Fitting a nanobody to a SnoaL-like protein

How does a binder cover a surface where oily methionines and aromatic rings lie beside charged lysines and a glycine-containing loop? That is the chemical problem posed by this site on a SnoaL-like domain-containing protein from Bacteroidota. Every structure and outcome here is computed rather than measured, with each substitution's effect inferred from a predicted interface.

Target sequence: MDHQKFAQTWVNVWNSHHLEDILSHYADDIEIITPMIAMATGGRESSLKGKEAVREYWRKALDKFPDLHFDLIHSTAGVDSIALFYKSIMDKHAVEVMFFNEDGKISRMYAHYD

Starting nanobody (VHH): EVQLVESGGGLVQPGGSLRLSCAASGFAESMYAMSWVRQAPGKGLEWIGVISIFGDAYYNPSLKSLVTISRDNSKNTLYLQMNSLRAEDTATYYCARLEKGRNLRGPGAFDIWGQGTTVTVSS

The predicted pose of the binder on its target:
Amino acid sequence: MDHQKFAQTWVNVWNSHHLEDILSHYADDIEIITPMIAMATGGRESSLKGKEAVREYWRKALDKFPDLHFDLIHSTAGVDSIALFYKSIMDKHAVEVMFFNEDGKISRMYAHYD
Amino acid sequence: EVQLVESGGGLVQPGGSLRLSCAASGFAESMYAMSWVRQAPGKGLEWIGVISIFGDAYYNPSLKSLVTISRDNSKNTLYLQMNSLRAEDTATYYCARLEKGRNLRGPGAFDIWGQGTTVTVSS
């Protein structure tokens, strides 16, 4: 997999705000682990599993941040994985580590923020 | 500096209503789940509820009918509306910020606390 091309595609699709296009990169059994899940669920959840739960979370996030725009800074490849470093909303920096299944879909993702 | 300051407490008659405010400074409260907690004299902490970054509120089931949590992101302020107050609602009321990445499991989940505002329900 060309990780630099994937990273740019991922940032571009998020900047399009087209939720179903975003989700098309993810497995049906996706699990996302991010500090923002506790913020989004009032501390009731620490991760989300399954494409339907993630769809609802991202719909709300895109609604809350209609000006959302990510700027890719760097990407690196790992074992069946990629790490993206990008400028996120509100001047925050993010590192996302994403793991791919055999179909080339993201099946697990860890997000980190400053 | 990061700070939470509660206000709006005071003396209220039974059956009355009161709205408490919690002003945040040094951070955007809209990016955090925020909670209200109270402590009656001589008692431990009692969780009231929490509001998510999306505006969904979740309440202690025993208090759900008496309270409403809301926020005004343009004023960086959290609110607690209390209705039909009784003597047992006499307490110090605190707002608290949920630490990022923490589940709501107890007072240790909150990294910033206000100093509290006192509500006395008495005739």
């Amino acid at each position: 997999m060309d990780h630099q091309k994937f990273a740019q595609t991922w940032v571009n699709v998020w900047n399009s705000h087209h939720l179903e296009d975003i989700l098309s990169h993810y497995a049906d059994d996706i699990e996302i682990i991010t500090p923002m899940i506790a913020m989004a669920t009032g501390g009731r959840e620490s991760s989300l599993k399954g494409k339907e739960a993630v769809r609802e979370y991202w719909r709300k996030a895109l609604d809350k941040f209609p000006d959302l725009h990510f700027d890719l800074i760097h990407s690196t490849a790992g074992v069946d994985s990629i790490a993206l470093f990008y400028k996120s909303i509100m001047d925050k920096h993010a590192v996302e580590v994403m793991f791919f299944n055999e179909d080339g879909k993201i099946s697990r993702m860890y997000a980190h923020y400053d | 500096e990061v700070q939470l300051v509660e206000s709006g407490g005071g003396l209220v008659q039974p059956g009355g209503s009161l709205r408490l405010s919690c002003a945040a400074s040094g951070f955007a409260e809209s990016m955090y789940a925020m909670s209200w907690v109270r402590q009656a004299p001589g008692k431990g902490l009692e969780w009231i509820g929490v509001i998510s970054i999306f505006g969904d509120a979740y309440y202690n089931p025993s208090l759900k009918s008496l309270v409403t949590i809301s926020r005004d992101n343009s004023k960086n302020t959290l609110y607690l509306q209390m209705n039909s107050l009784r003597a047992e609602d006499t307490a110090t009321y605190y707002c608290a910020r949920l630490e990022k990445g923490r589940n709501l499991r107890g007072p240790g989940a909150f990294d910033i606390w206000g100093q509290g505002t006192t509500v006395t329900v008495s005739s």

Numbering is sequential along each chain and follows no antibody scheme. Substitutions are always in the binder, and each variant is built on and compared with the incumbent, the best design so far.

Q: A33 in CDR1 rests against target M39 and G42. Would A33->K be a step backward?

A: Yes, predicted binding worsens sharply, and the start remains the incumbent. No reliable bound arrangement emerges. A long, charged lysine probably cannot fit where a methyl group sits.

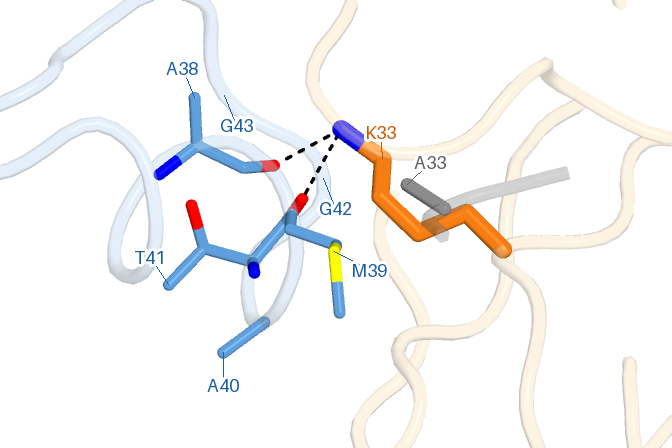
A33->K near target M39 and G42, with the old side chain gray, the new one orange and target residues blue. Throughout, dashed lines are the polar contacts of just the one model drawn; the text counts only contacts that most of the models share.

Q: L98 in CDR3 touches target M39. Does the L98->I variant bind more tightly than the incumbent?

A: No, it is predicted to bind less tightly and is dropped. Isoleucine still reaches that methionine, but branching closer to the backbone may give a poorer fit.

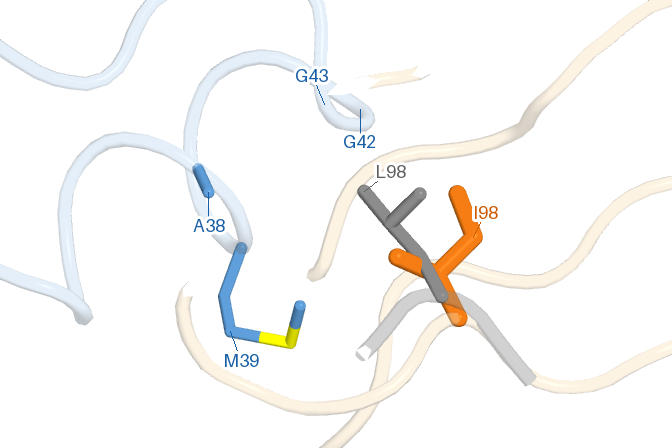
L98->I beside target A38, M39, G42 and G43.

Q: Binder A33 meets target M39 and G42, F54 in CDR2 lies against target A40, Y57, K60, A61 and K64, and R102 in CDR3 grazes target A38 and G43. Does A33->W + F54->D + R102->L reduce binding?

A: Yes, predicted binding falls steeply, and the incumbent stays. The variant finds no convincing placement. Crowding at 33 and loss of the ring at 54 are plausible causes, but neither is isolated.

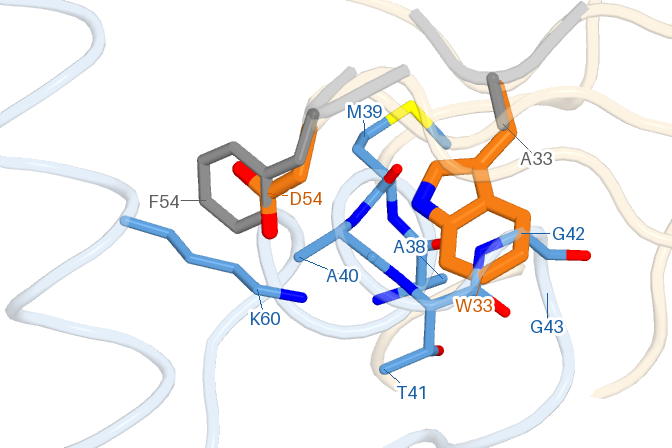
F54->D and A33->W overlaid on the earlier design's pose, near target M39, A40, G42 and K60.

Q: I53 in CDR2 contacts target M39 and A40, and its backbone hydrogen-bonds to target M39 and K64. Is I53->F bad news for binding?

A: No, the prediction is neutral news, and I53 stays. Phenylalanine keeps both bonds and adds packing with target M36 and K64. The backbone may matter more here than extra side-chain surface.

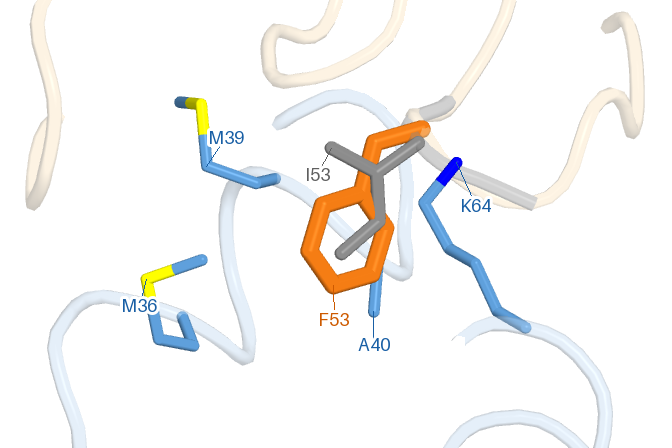
I53->F with target M36, M39, A40 and K64.

Q: In CDR3, L98 touches target M39, N103 skims target G43, E45 and S46, and L104 lies on target G43, sharing a backbone hydrogen bond. Would L98->R + N103->H + L104->N set the binder back?

A: Yes, modelled binding is far worse, so all three are discarded. None of the new residues holds a steady contact, the binder shifts, and its Y32, A33 and I53 each lose packing. Replacing the leucines with charged or polar groups probably hurts, though the effects cannot be separated.

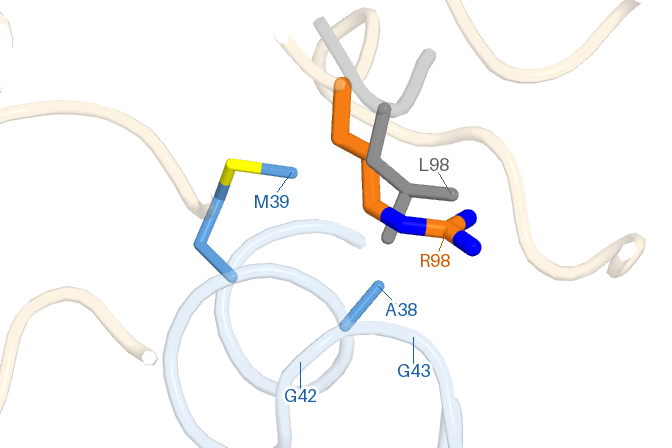
L98->R near target A38, M39, G42 and G43.

Q: S52 in CDR2 sits against target A40 and T41. Does S52->Y give a tighter grip?

A: No, the predicted grip is much looser, and serine stays. No dependable complex forms in the model, suggesting too little room for a tyrosine ring.

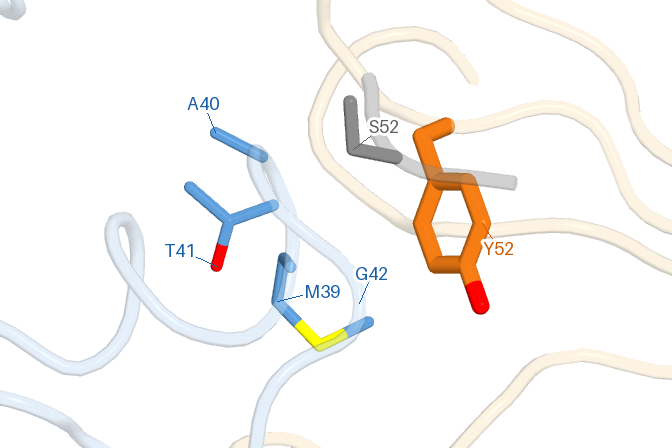
S52->Y beside target M39, A40, T41 and G42.

Q: K100 in CDR3 leans on target M39. Does K100->L reduce binding?

A: No, it increases predicted binding, and this variant becomes the incumbent. Leucine keeps the methionine contact and adds target P35. An uncharged hydrocarbon probably suits these nonpolar helix residues better than lysine, whose charge prefers water.

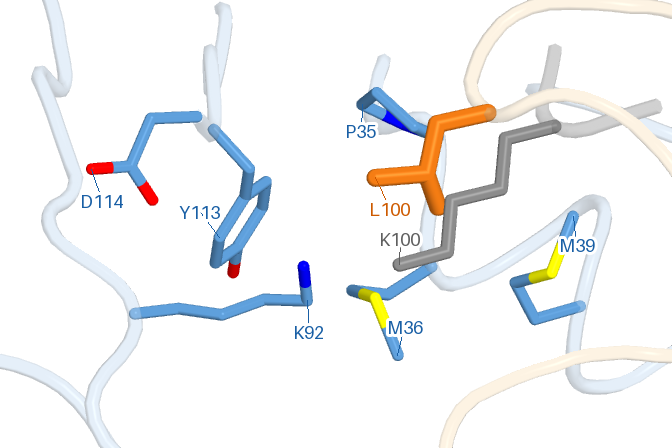
K100->L among target P35, M36, M39, K92 and Y113.

Q: M31 in CDR1 now touches target M36, F65, I89, M90 and K92. In CDR3, N103 brushes target A38, G43, E45 and S46, while G108 has no steady partner. Is M31->F + N103->L + G108->E bad news?

A: No, good news: computed binding rises, and all three enter the incumbent. F31 keeps the old partners except target F65, and L103 settles against target E45 and S46, while binder A33 loses target G42. Firmer loop packing or the more rigid ring may help, but no single substitution can claim the gain.

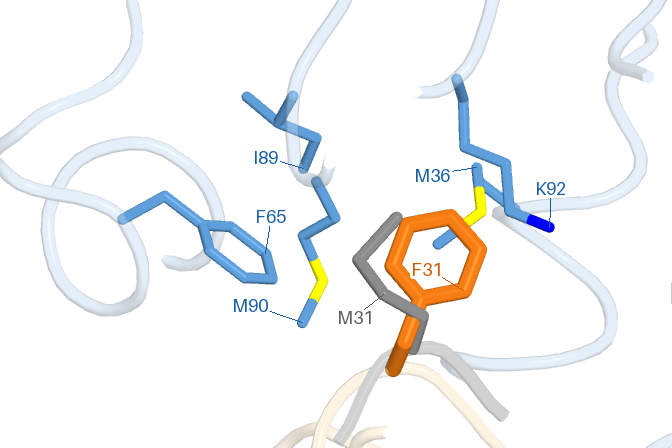
M31->F among target M36, F65, I89, M90 and K92.

Q: V50 in CDR2 touches target G42, binder F54 spans target A40, Y57, K60, A61 and K64, and binder L104 holds target G43. Would V50->S + F54->L + L104->W be a step backward?

A: Yes, a large one in the prediction, and the incumbent stands. S50 has no stable contact, L54 misses target A61 and K64, and W104 preserves the packing and backbone bond. Elsewhere, contacts rearrange and binder I53 loses its bond to target K64. Reduced packing at 50 and 54 is a likely but unisolated cause.

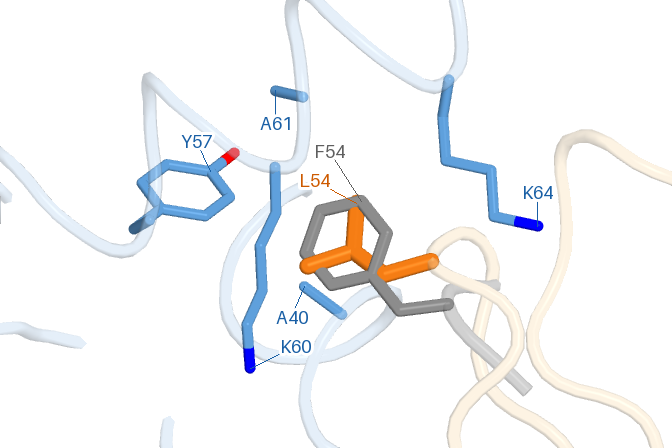
F54->L with target A40, Y57, K60, A61 and K64.

Q: Binder I53 still lies against target M39 and A40, with both its backbone bonds. Does the I53->W variant bind more tightly than the incumbent?

A: No, it is expected to bind about as tightly, and is not kept. Tryptophan retains the bonds and adds packing with target M36, K64 and F65, while binder F31 trades target M36, I89 and K92 for K64 and F65. The two rings may compete for one surface.

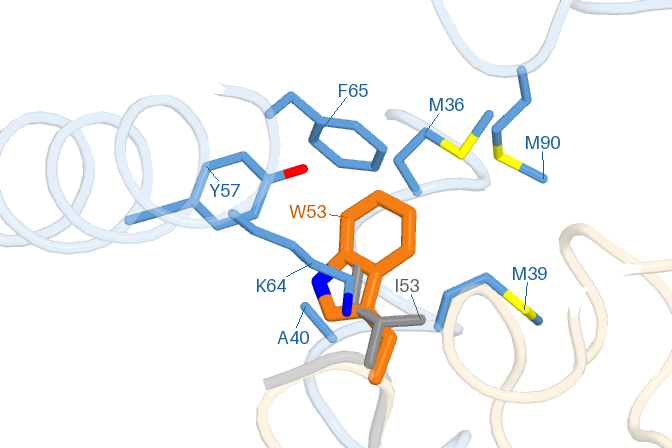
I53->W near target M36, M39, A40, K64 and F65.

Q: Binder F31 covers target M36, I89, M90 and K92. Does F31->V reduce binding?

A: No, predicted binding holds, though F31 stays. Valine reaches only target F65 and M90. Possibly in compensation, the backbone of binder S30 bonds to target K64, and binder A33 regains target G42.

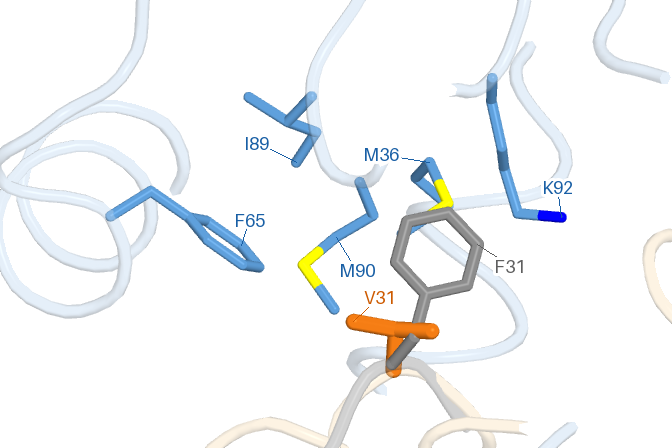
F31->V beside target M36, F65, I89, M90 and K92.

Q: E99 in CDR3 only grazes target M39. Is E99->Q bad news for binding?

A: No, the computed news is neutral, and E99 remains. Glutamine makes the same glancing contact, so this charge seems to matter little.

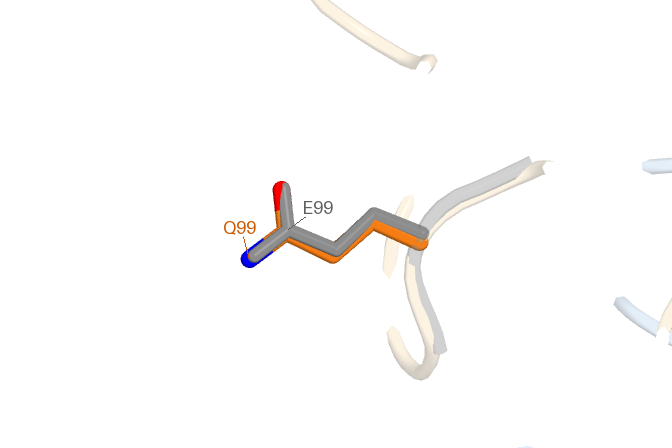
E99->Q, with no target residue close enough to draw.

Q: In CDR1, A28 brushes target M90, E29 has no steady contact, and F31 covers target M36, I89, M90 and K92. Would A28->T + E29->F + F31->V be a step backward?

A: No, the prediction is more like standing still, and the incumbent is unchanged. T28 still brushes target M90, F29 finds no lasting partner, and V31 meets target F65 and M90. Binder I53 loses its bond to target K64, and binder L103 loses target S46. These losses may be minor or offset.

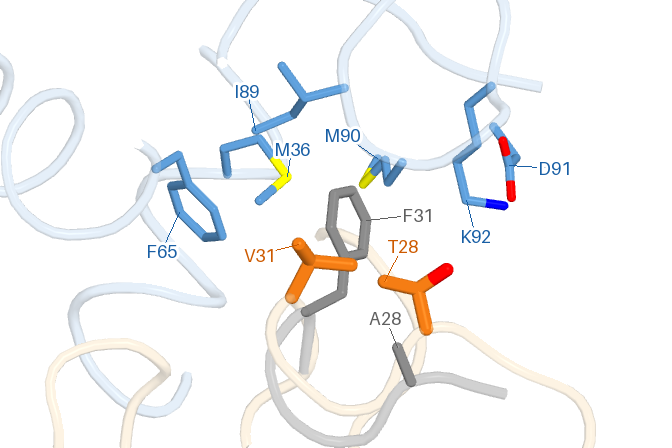
F31->V and A28->T near target M36, F65, I89, M90 and K92.

Q: Binder E29 has no stable hold on the target. Does E29->F alone tighten binding?

A: Yes, predicted binding is tighter, making this the incumbent. F29 has no steady contact either, so its own contacts do not explain the gain. Binder F31 swaps target K92 for F65, binder Y32 gains target M90, and binder L100 gains target K92, while binder I53 loses its bond to target K64. CDR1 may settle differently, a benefit perhaps masked by the accompanying substitutions in the previous variant.

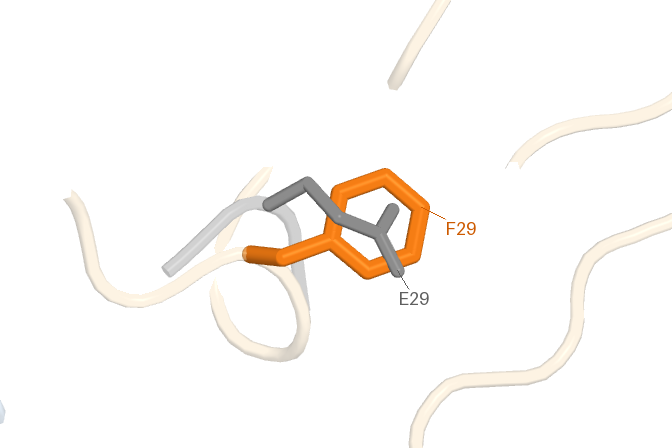
E29->F, with no target residue within drawing range.

Q: Y58 in CDR2 rests on target R44. Does Y58->W reduce binding?

A: No, modelled binding holds, and tyrosine stays. Tryptophan keeps that contact and adds target T41 and G42, suggesting that either ring is enough beside this loop.

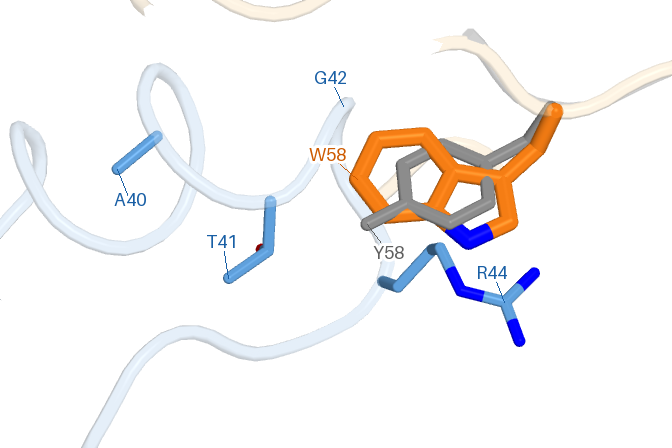
Y58->W with target A40, T41, G42 and R44.

Q: Binder F31 now contacts target M36, F65, I89 and M90. Is F31->L bad news?

A: No, predicted binding is about the same, and F31 is retained. Leucine keeps those partners and adds target K92. Binder Y32 trades target M90 for a hydrogen bond to that lysine, while binder L100 loses target P35 and K92. Nonpolar character appears to suffice at 31 without a ring.

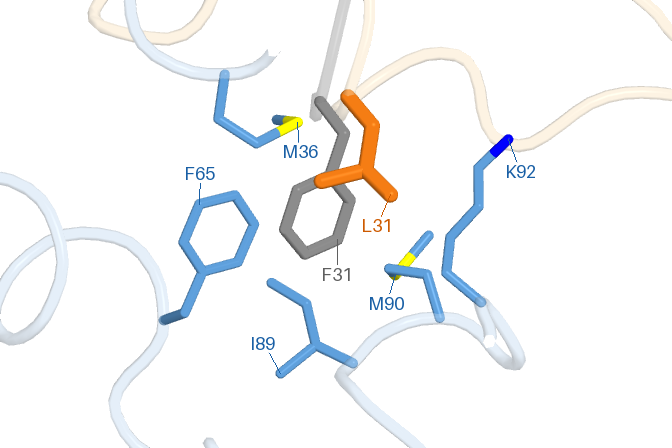
F31->L among target M36, F65, I89, M90 and K92.

The best design overall carries E29->F + M31->F + K100->L + N103->L + G108->E. It is predicted to bind far better than the start, with a confidently modelled interface.

Final sequence: EVQLVESGGGLVQPGGSLRLSCAASGFAFSFYAMSWVRQAPGKGLEWIGVISIFGDAYYNPSLKSLVTISRDNSKNTLYLQMNSLRAEDTATYYCARLELGRLLRGPEAFDIWGQGTTVTVSS

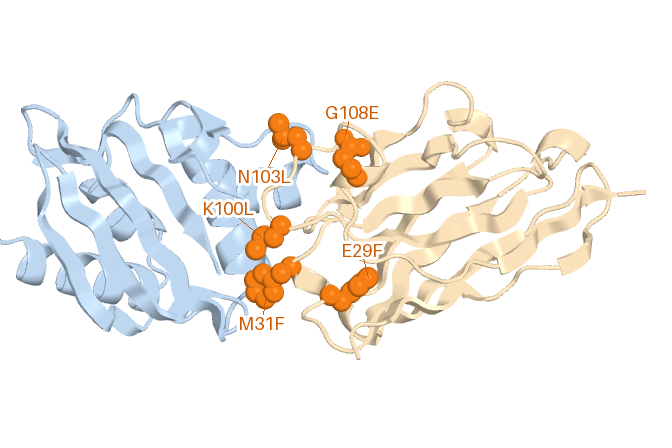
The whole final complex, with the target pale blue, the binder pale orange and side chains that differ from the start as orange spheres.

What does this target want? The predictions favor a largely nonpolar collar around target M39, supplied by binder Y32, A33, I53, L98 and L100, with leucine preferred over isoleucine at 98 and over lysine at 100. Binder F54 lays a ring along the helical surface around target Y57 and K60. A hydrophobic residue at binder position 31 covers the patch around target M90, where phenylalanine, leucine and valine perform alike. Phenylalanine is also favored over glutamate at binder position 29, apparently indirectly.

Along the target loop from G42 to S46, the favored design places binder V50, L103, L104 and an aromatic residue at 58. Hydrogen bonds from binder S52, I53 and L104 secure the backbone of target A40, M39 and G43, respectively.

The predictions favor keeping binder positions 33 and 52 small. They also caution against removing nonpolar bulk at 50, 54, 98 and 104, although that evidence comes from combined substitutions. Larger rings at 53 or 58 add contacts without improving predicted binding.